Substitutions in a minibinder against a Pseudomonas DUF7693 protein

The target was a DUF7693 domain-containing protein from Pseudomonas, possibly just one domain of it.

Target sequence: MSQPLTAREVCQRLRDAALGVVTLRRIGEPTETGHVSVEIGGWRLVLDFEDQRLHQCEHCQCQTGREGSLADWQNYGTDPVSLLSTWELAQIERLLIES

Its site was largely helical, combining exposed hydrophobic side chains with charged ones and a few loops. The binder had 78 residues.

Starting binder sequence: SRKRKEELRLLRFANLSPKERKVARKIFDKYRPIMKAAYLFLKKHGLLDENFGLWDYLTDIFDAFIEKDLKKEFKKLN

In silico complex, binder last:
Amino acid sequence: MSQPLTAREVCQRLRDAALGVVTLRRIGEPTETGHVSVEIGGWRLVLDFEDQRLHQCEHCQCQTGREGSLADWQNYGTDPVSLLSTWELAQIERLLIES
Amino acid sequence: SRKRKEELRLLRFANLSPKERKVARKIFDKYRPIMKAAYLFLKKHGLLDENFGLWDYLTDIFDAFIEKDLKKEFKKLN
């Protein structure tokens, strides 16, 4: 049984995108609720990006099929977006706005 | 420090005017190669994997310098 993705693992992948280590690519159009699907180096994320602010990562699946969800991470008192630095958060928001 | 970072209007692109965004892009692009080099060094040595918050400490330092540069450059727009 594979282990779920931790909030820190997902945060590290978001950091990879913010720093330009791997490319972030939007997948399709935003939903009416402001959710945006992205791919970061083969990882798929669903991001809450309402009002051009990155609020949360709702779900993430890595390329080997390990998954994580916001409900699970919040059970441990954390989430991937809250672990980002201010610059990293702003840079991802920039990437989403300009993609 | 997350609440304080979230309150820093100058670092959130949604809060910036088009002129401010142009300045912010230049400053972000100035620091990104330096931050990337530090990040990759720590990653190569296994120092990113939840160890002691070292990257968090370094990014707090980077955030402070970036904020200082943004405030300086934003004053020139007024």

All structures were models, and computation, not experiment, decided whether a change strengthened, weakened or maintained binding. Each design was made from the best so far, called the parent, and every substitution was in the binder.

The first design combined L48F and D49I, at loop residues that only grazed target Q12. The pair was predicted to be damaging. F48 packed against target Q12 and R15, while I49 found no steady partner, so added contact did not guarantee a better design.

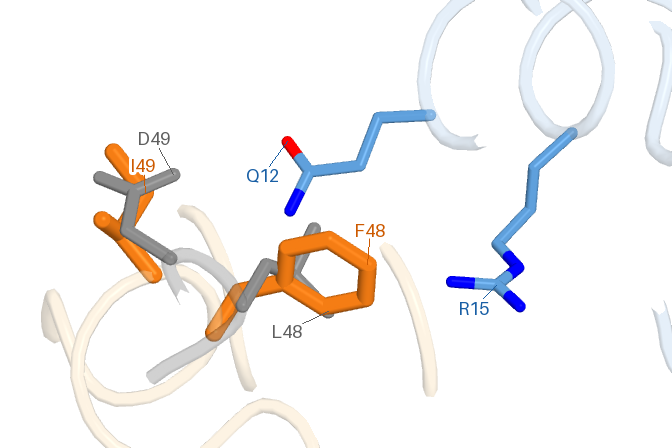
L48F and D49I near target Q12 and R15, with old side chains gray, new ones orange and target residues blue. Only one of the repeated predictions is pictured each time, with dashes for its possible hydrogen bonds; only those that persist from model to model count as bonds in the text.

Next came K5Q and A14Q. In the binder's loop, K5 brushed target S85 and T86, and A14 packed against target Q52 and R53. The modelled interaction got much weaker. Q5 had no lasting contact, and Q14 only skimmed its surroundings. Glutamine may have fitted poorly where alanine had nestled, although its effect was not isolated.

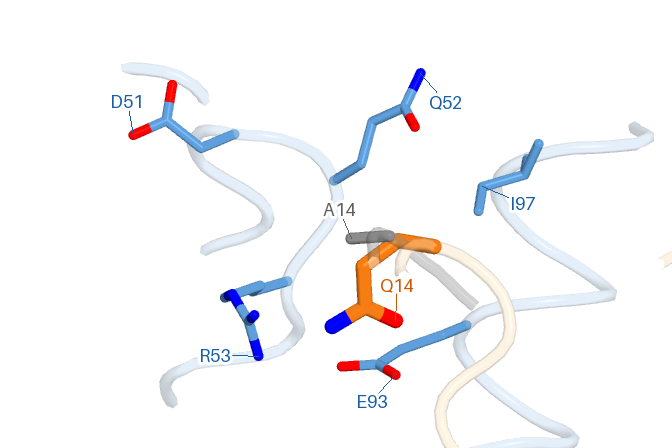
A14Q with target Q52, R53, E93 and I97.

R12N and K36N were tried together. Binder R12, in the loop, formed a salt bridge with target E93 and packed against L89 and the like-charged R53; K36, in the first helix, rested on target V21. This design was predicted to be very harmful to binding. It could not be placed on the target with confidence, leaving no reliable contacts to interpret.

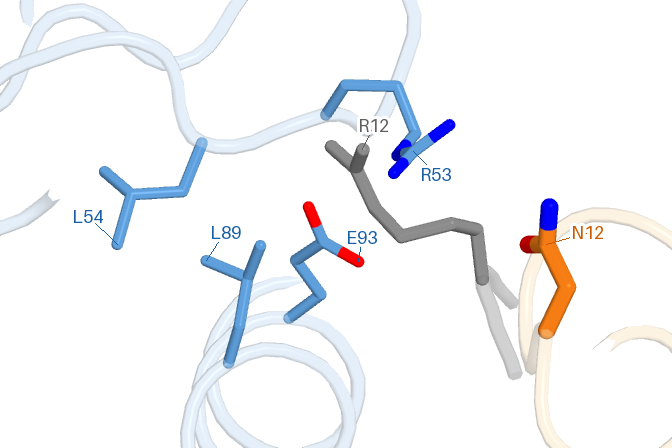
R12N with target R53, L89 and E93.

D63Y replaced an aspartate in the second helix that packed against target T86 and hydrogen-bonded to the backbone of T86 and W87. It was predicted to diminish binding. Tyrosine made no steady contact, and binder T59 lost its packing on target S85. A small carboxylate is well suited to accepting hydrogen bonds from exposed backbone amides, a job the bulky ring probably could not do.

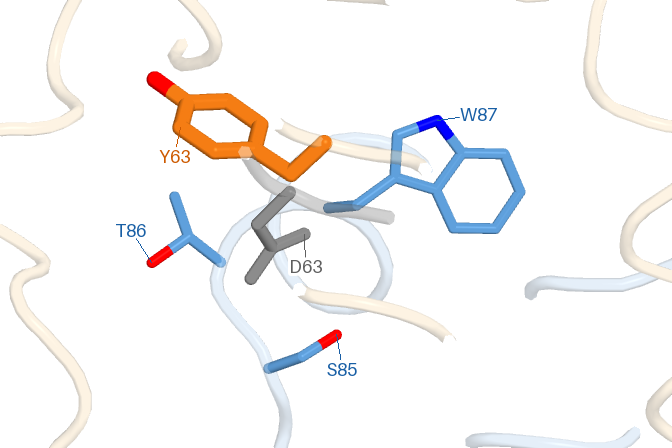
D63Y with target S85, T86 and W87.

R12L put a hydrophobic side chain in place of the arginine that reached target R53, L89 and E93. It was expected to hurt. Leucine packed against target T86 and L89, but this apparently did not repay the loss of the salt bridge.

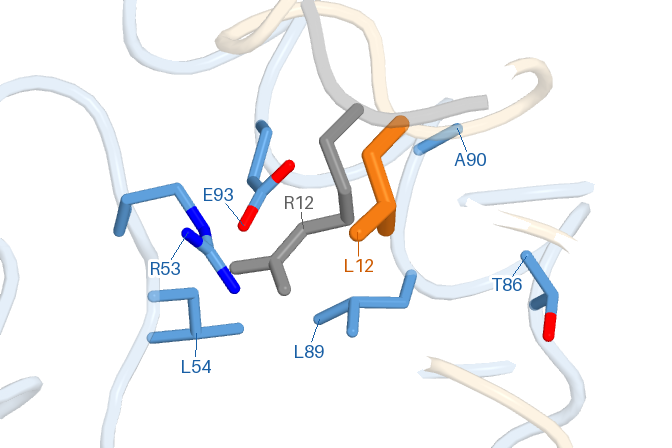
R12L with target R53, T86, L89 and E93.

Another design paired F13A with E50K. Binder F13 lay against target R94, whereas E50 had no regular partner. The modelled interaction weakened. A13 scarcely reached target E93 and I97, K50 stayed unengaged, and binder F28 and R32 lost packing on target A90 and L19, respectively. Removing the ring was a plausible cause, though the charge reversal could have contributed.

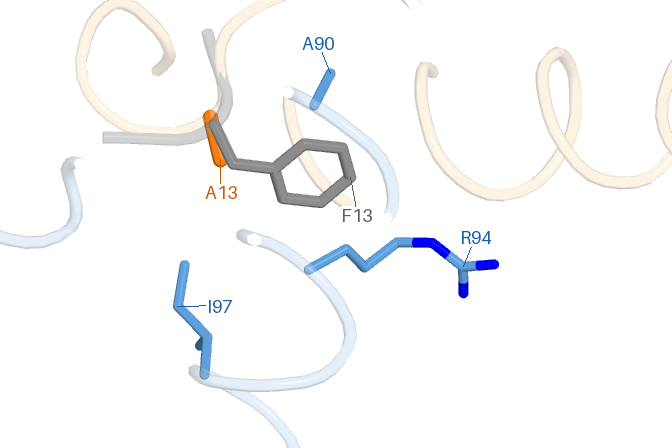
F13A with target A90, R94 and I97.

K36H exchanged the lysine on target V21 for a shorter, ring-shaped residue, and was predicted to be harmful. Histidine still touched V21, but binder F28 came away from target W87 and A90, and binder Y39 lost its hydrogen bond to target D16. The ring may have shifted how the first helix sat.

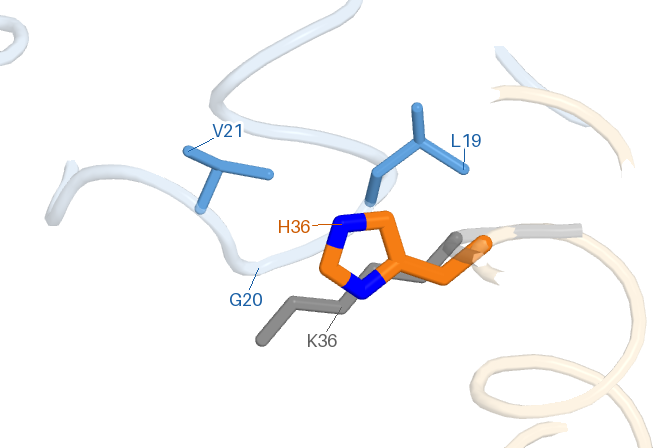
K36H with target L19, G20 and V21.

K36R replaced the same lysine beside target V21 with arginine. It was predicted to be tolerated. R36 kept the packing and hydrogen-bonded to the backbone of target L19, while binder K43 lost its salt bridge to target D16. A long, flexible, positive side chain seemed to fit, with gain and loss perhaps cancelling. The parent kept its lysine.

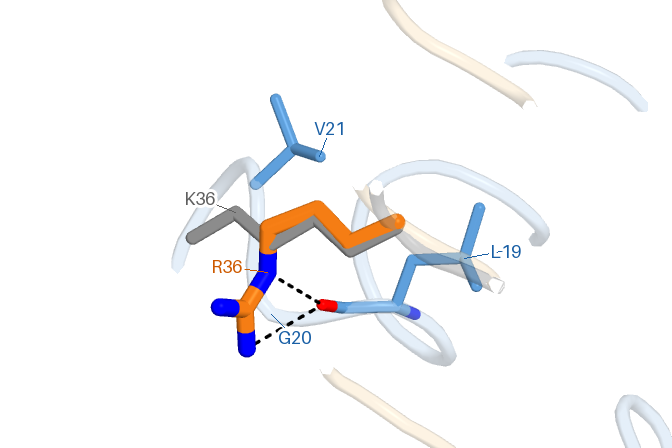
K36R with target L19, G20 and V21.

R12V and D56Q each altered a salt-bridging residue: binder R12 paired with target E93, and D56, in the second helix, with target R15. Together they were predicted to be harmless, though no improvement, and were not kept. V12 packed against target R53, and Q56 hydrogen-bonded to the backbone of target L83. That bond, or relief of the repulsion near R53, may have offset the lost bridges.

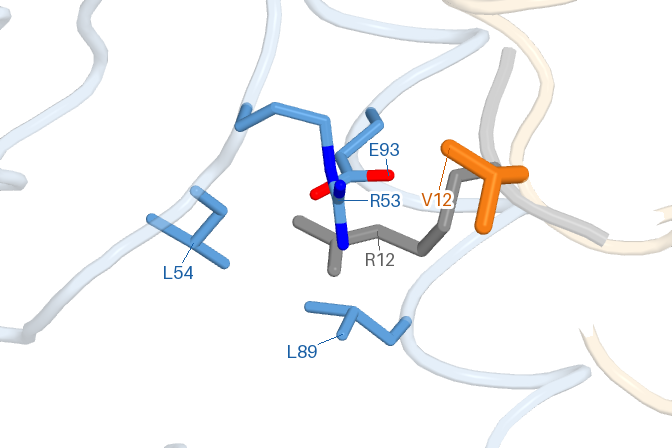
R12V with target R53, L89 and E93.

R12K retained the positive charge of the arginine lying between target R53, L89 and E93. It was predicted to diminish binding sharply. Lysine made no bridge to E93 and only grazed L89, and binder A14 lost its packing on target R53. Charge alone evidently could not reproduce the reach and shape of arginine, although the contacts did not explain why lysine fared worse than leucine.

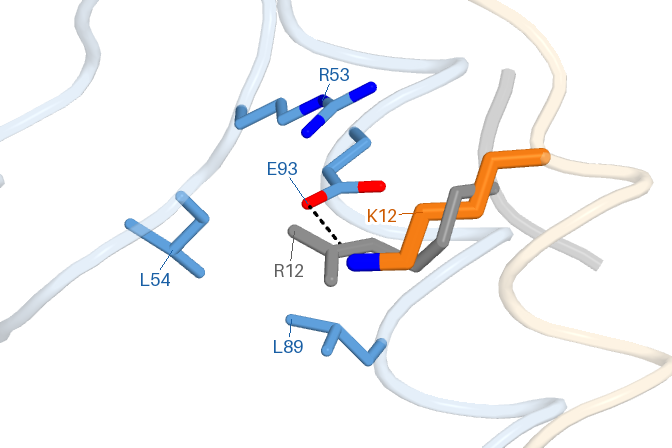
R12K with target R53, L89 and E93.

D29E lengthened the first-helix aspartate that formed a salt bridge with target R94. The modelled interaction became weaker. Glutamate kept the bridge, so the contacts offered no explanation; its extra flexibility might have carried a cost.

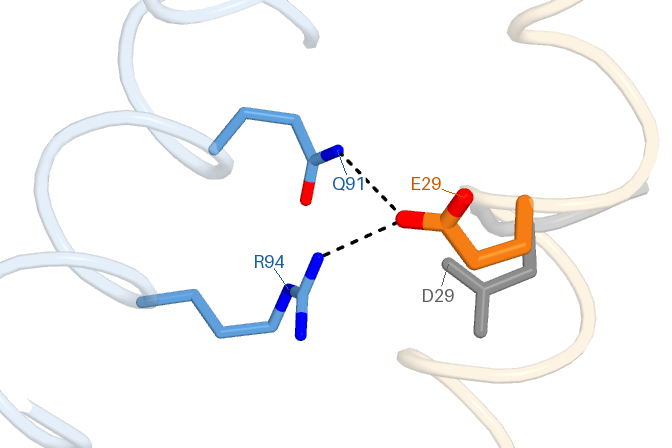
D29E with target Q91 and R94.

R12A trimmed away the side chain that met target R53, L89 and E93. It was predicted to be damaging. Alanine made only faint contact with R53, suggesting that arginine's packing and salt bridge outweighed the drawback of sitting near another positive charge.

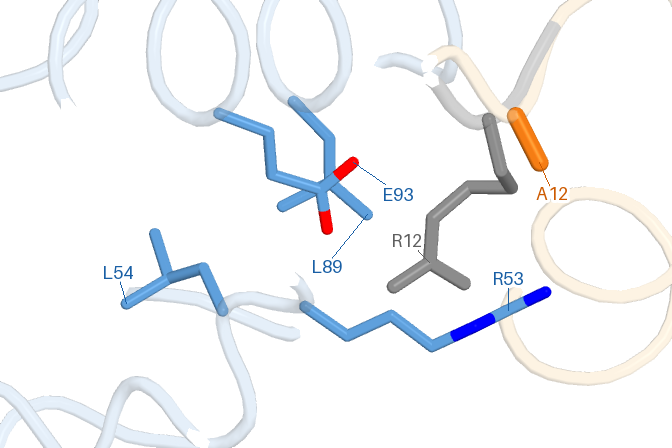
R12A with target R53, L89 and E93.

F13V came with M35F. Binder F13 packed against target R94, and M35, in the first helix, against target W87. The combination was expected to hurt. V13 touched target I97 instead, and F35 stayed on W87, but binder K36 and L40 left target V21 and the bridge from binder K43 to target D16 disappeared. The larger residue at 35 may have levered the helix away, or the smaller one at 13 may have loosened the loop.

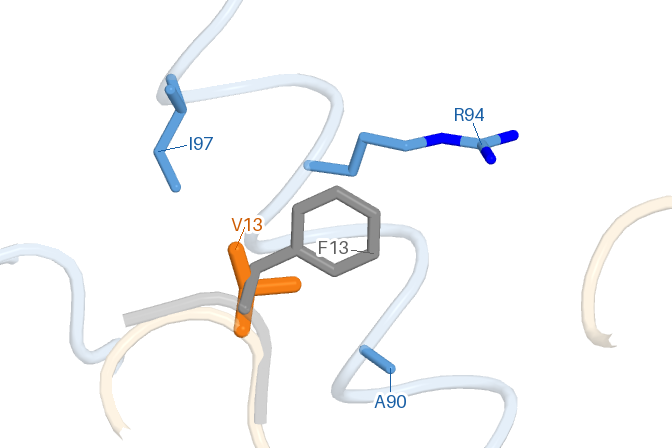
F13V with target A90, R94 and I97.

S17N and R21K changed a loop serine with no steady target contact and a first-helix arginine that hydrogen-bonded to target Q52. The pair was predicted to diminish binding. Neither new residue engaged the target, making the lost hydrogen bond a likely, though unproven, cause.

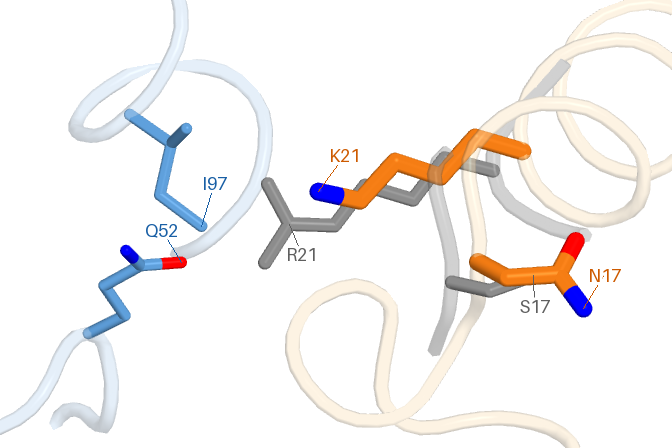
R21K and S17N with target Q52 and I97.

K43R altered the first-helix lysine that formed a salt bridge with target D16. It was predicted to be advantageous, and this design became the parent. Arginine kept the same partner. Its flat guanidinium group can meet both oxygens of a carboxylate, which may have made the bridge more secure.

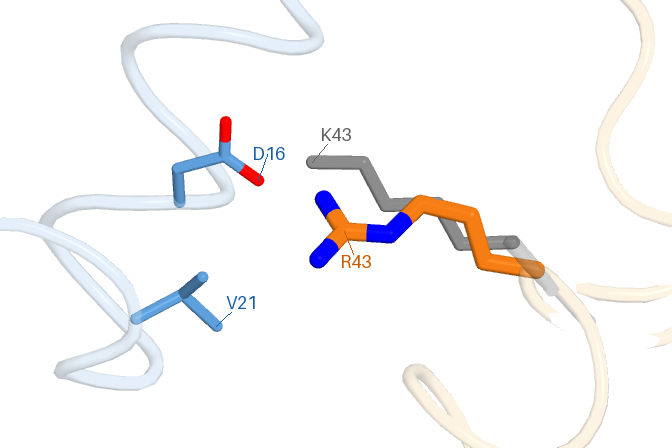
K43R with target D16 and V21.

In the new parent, binder K36 packed against target V21 and hydrogen-bonded to the backbone of G20. Replacing it, in K36W, was predicted to be severely damaging. Tryptophan kept the V21 contact but not the hydrogen bond. Binder Y39 traded target D16 and V21 for Q12, and binder F28 lost target A90. As with histidine, a rigid ring seemed to unsettle the helix.

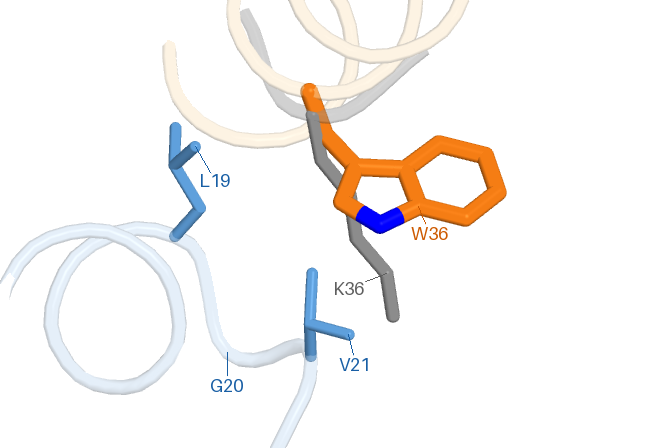
K36W with target L19, G20 and V21.

A14P and R25A followed. Binder A14 lay against target Q52 and R53, while R25, in the first helix, packed on target R94 and formed a salt bridge with E98. The pair was predicted to boost binding, and both joined K43R in the parent. P14 extended its packing to target E93 and I97, and the backbone of binder F13 gained a hydrogen bond to E93. A25 hardly touched R94, and binder D56 lost its bridge to target R15. Proline may have stiffened the loop in a useful shape, and removing R25 may have eased crowding of positive charge, but neither was tested alone.

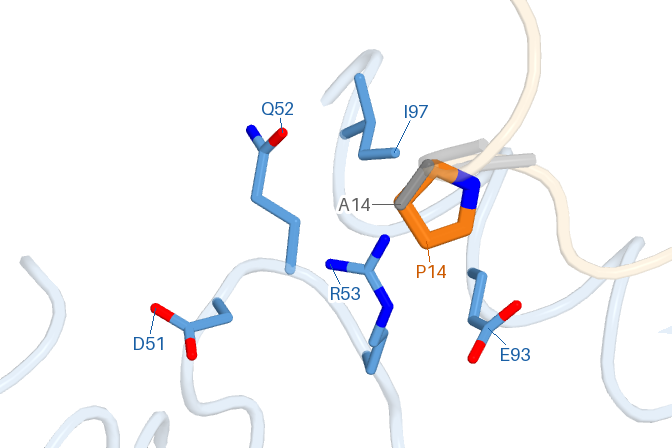
A14P with target Q52, R53, E93 and I97.

F13W enlarged a ring that now packed against target A90, R94 and I97, on a residue whose backbone bonded to target E93. It was predicted to be tolerated, without benefit, so phenylalanine stayed. Tryptophan kept the backbone bond and packed against E93, R94 and I97, and binder D56 regained target R15. Either aromatic apparently covered this patch adequately.

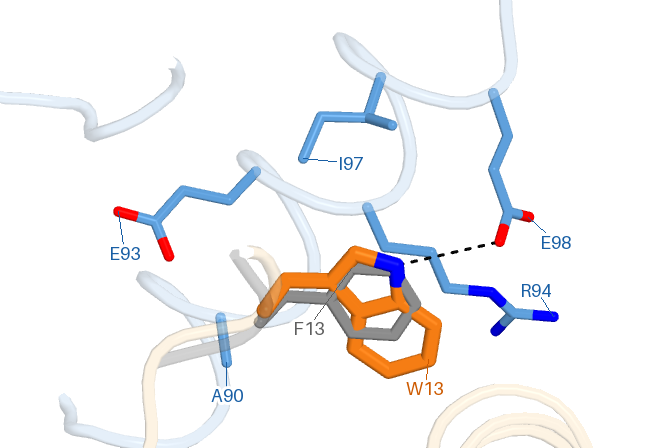
F13W with target A90, E93, R94 and I97.

The best design overall carried A14P, R25A and K43R. It was predicted to bind much better than the starting design, with a confidently modelled interface.

Final binder sequence: SRKRKEELRLLRFPNLSPKERKVAAKIFDKYRPIMKAAYLFLRKHGLLDENFGLWDYLTDIFDAFIEKDLKKEFKKLN

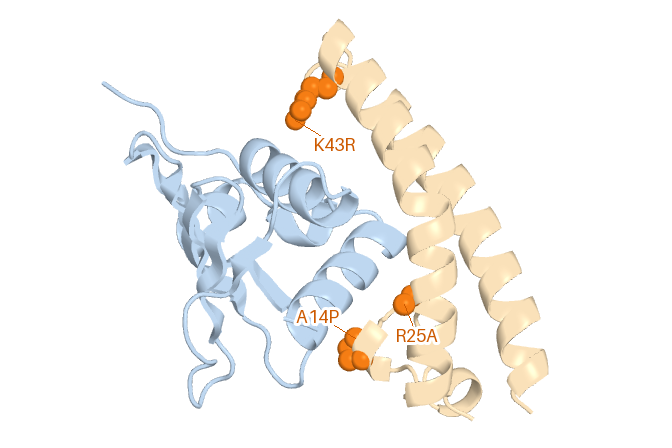
The final complex, with the target pale blue, the binder pale orange and side chains that differ from the start as orange spheres.

Across these designs, the predictions favored a binder that covered the target's exposed hydrophobic residues. Binder F28, R32, M35 and I66 surrounded target W87, while Y39 and W55 lay over target R15 and L19, and L40 met target V21. These contacts were seen in the models, but their individual worth was not isolated.

In the binder's loop, the predictions favored arginine at 12 for target L89 and E93, an aromatic at 13 for target R94 and I97, and a compact residue at 14, with proline doing best in the company of R25A. In the helices, they favored aspartate at 29 for target R94, lysine or arginine at 36 beside target V21, arginine at 43 for target D16, and aspartate at 63 for the backbone of target T86 and W87. The salt bridges from binder positions 25 and 56 appeared dispensable, at least alongside other changes.

The predictions argued against rings at binder positions 36 and 63, and against replacing R12 on its own. Designs that shrank F13 or put glutamine at 14 also fared poorly, though each carried a second substitution. Keeping a charge was no guarantee: R12K and D29E were both expected to hurt, so the length and shape of a side chain seemed to matter as well.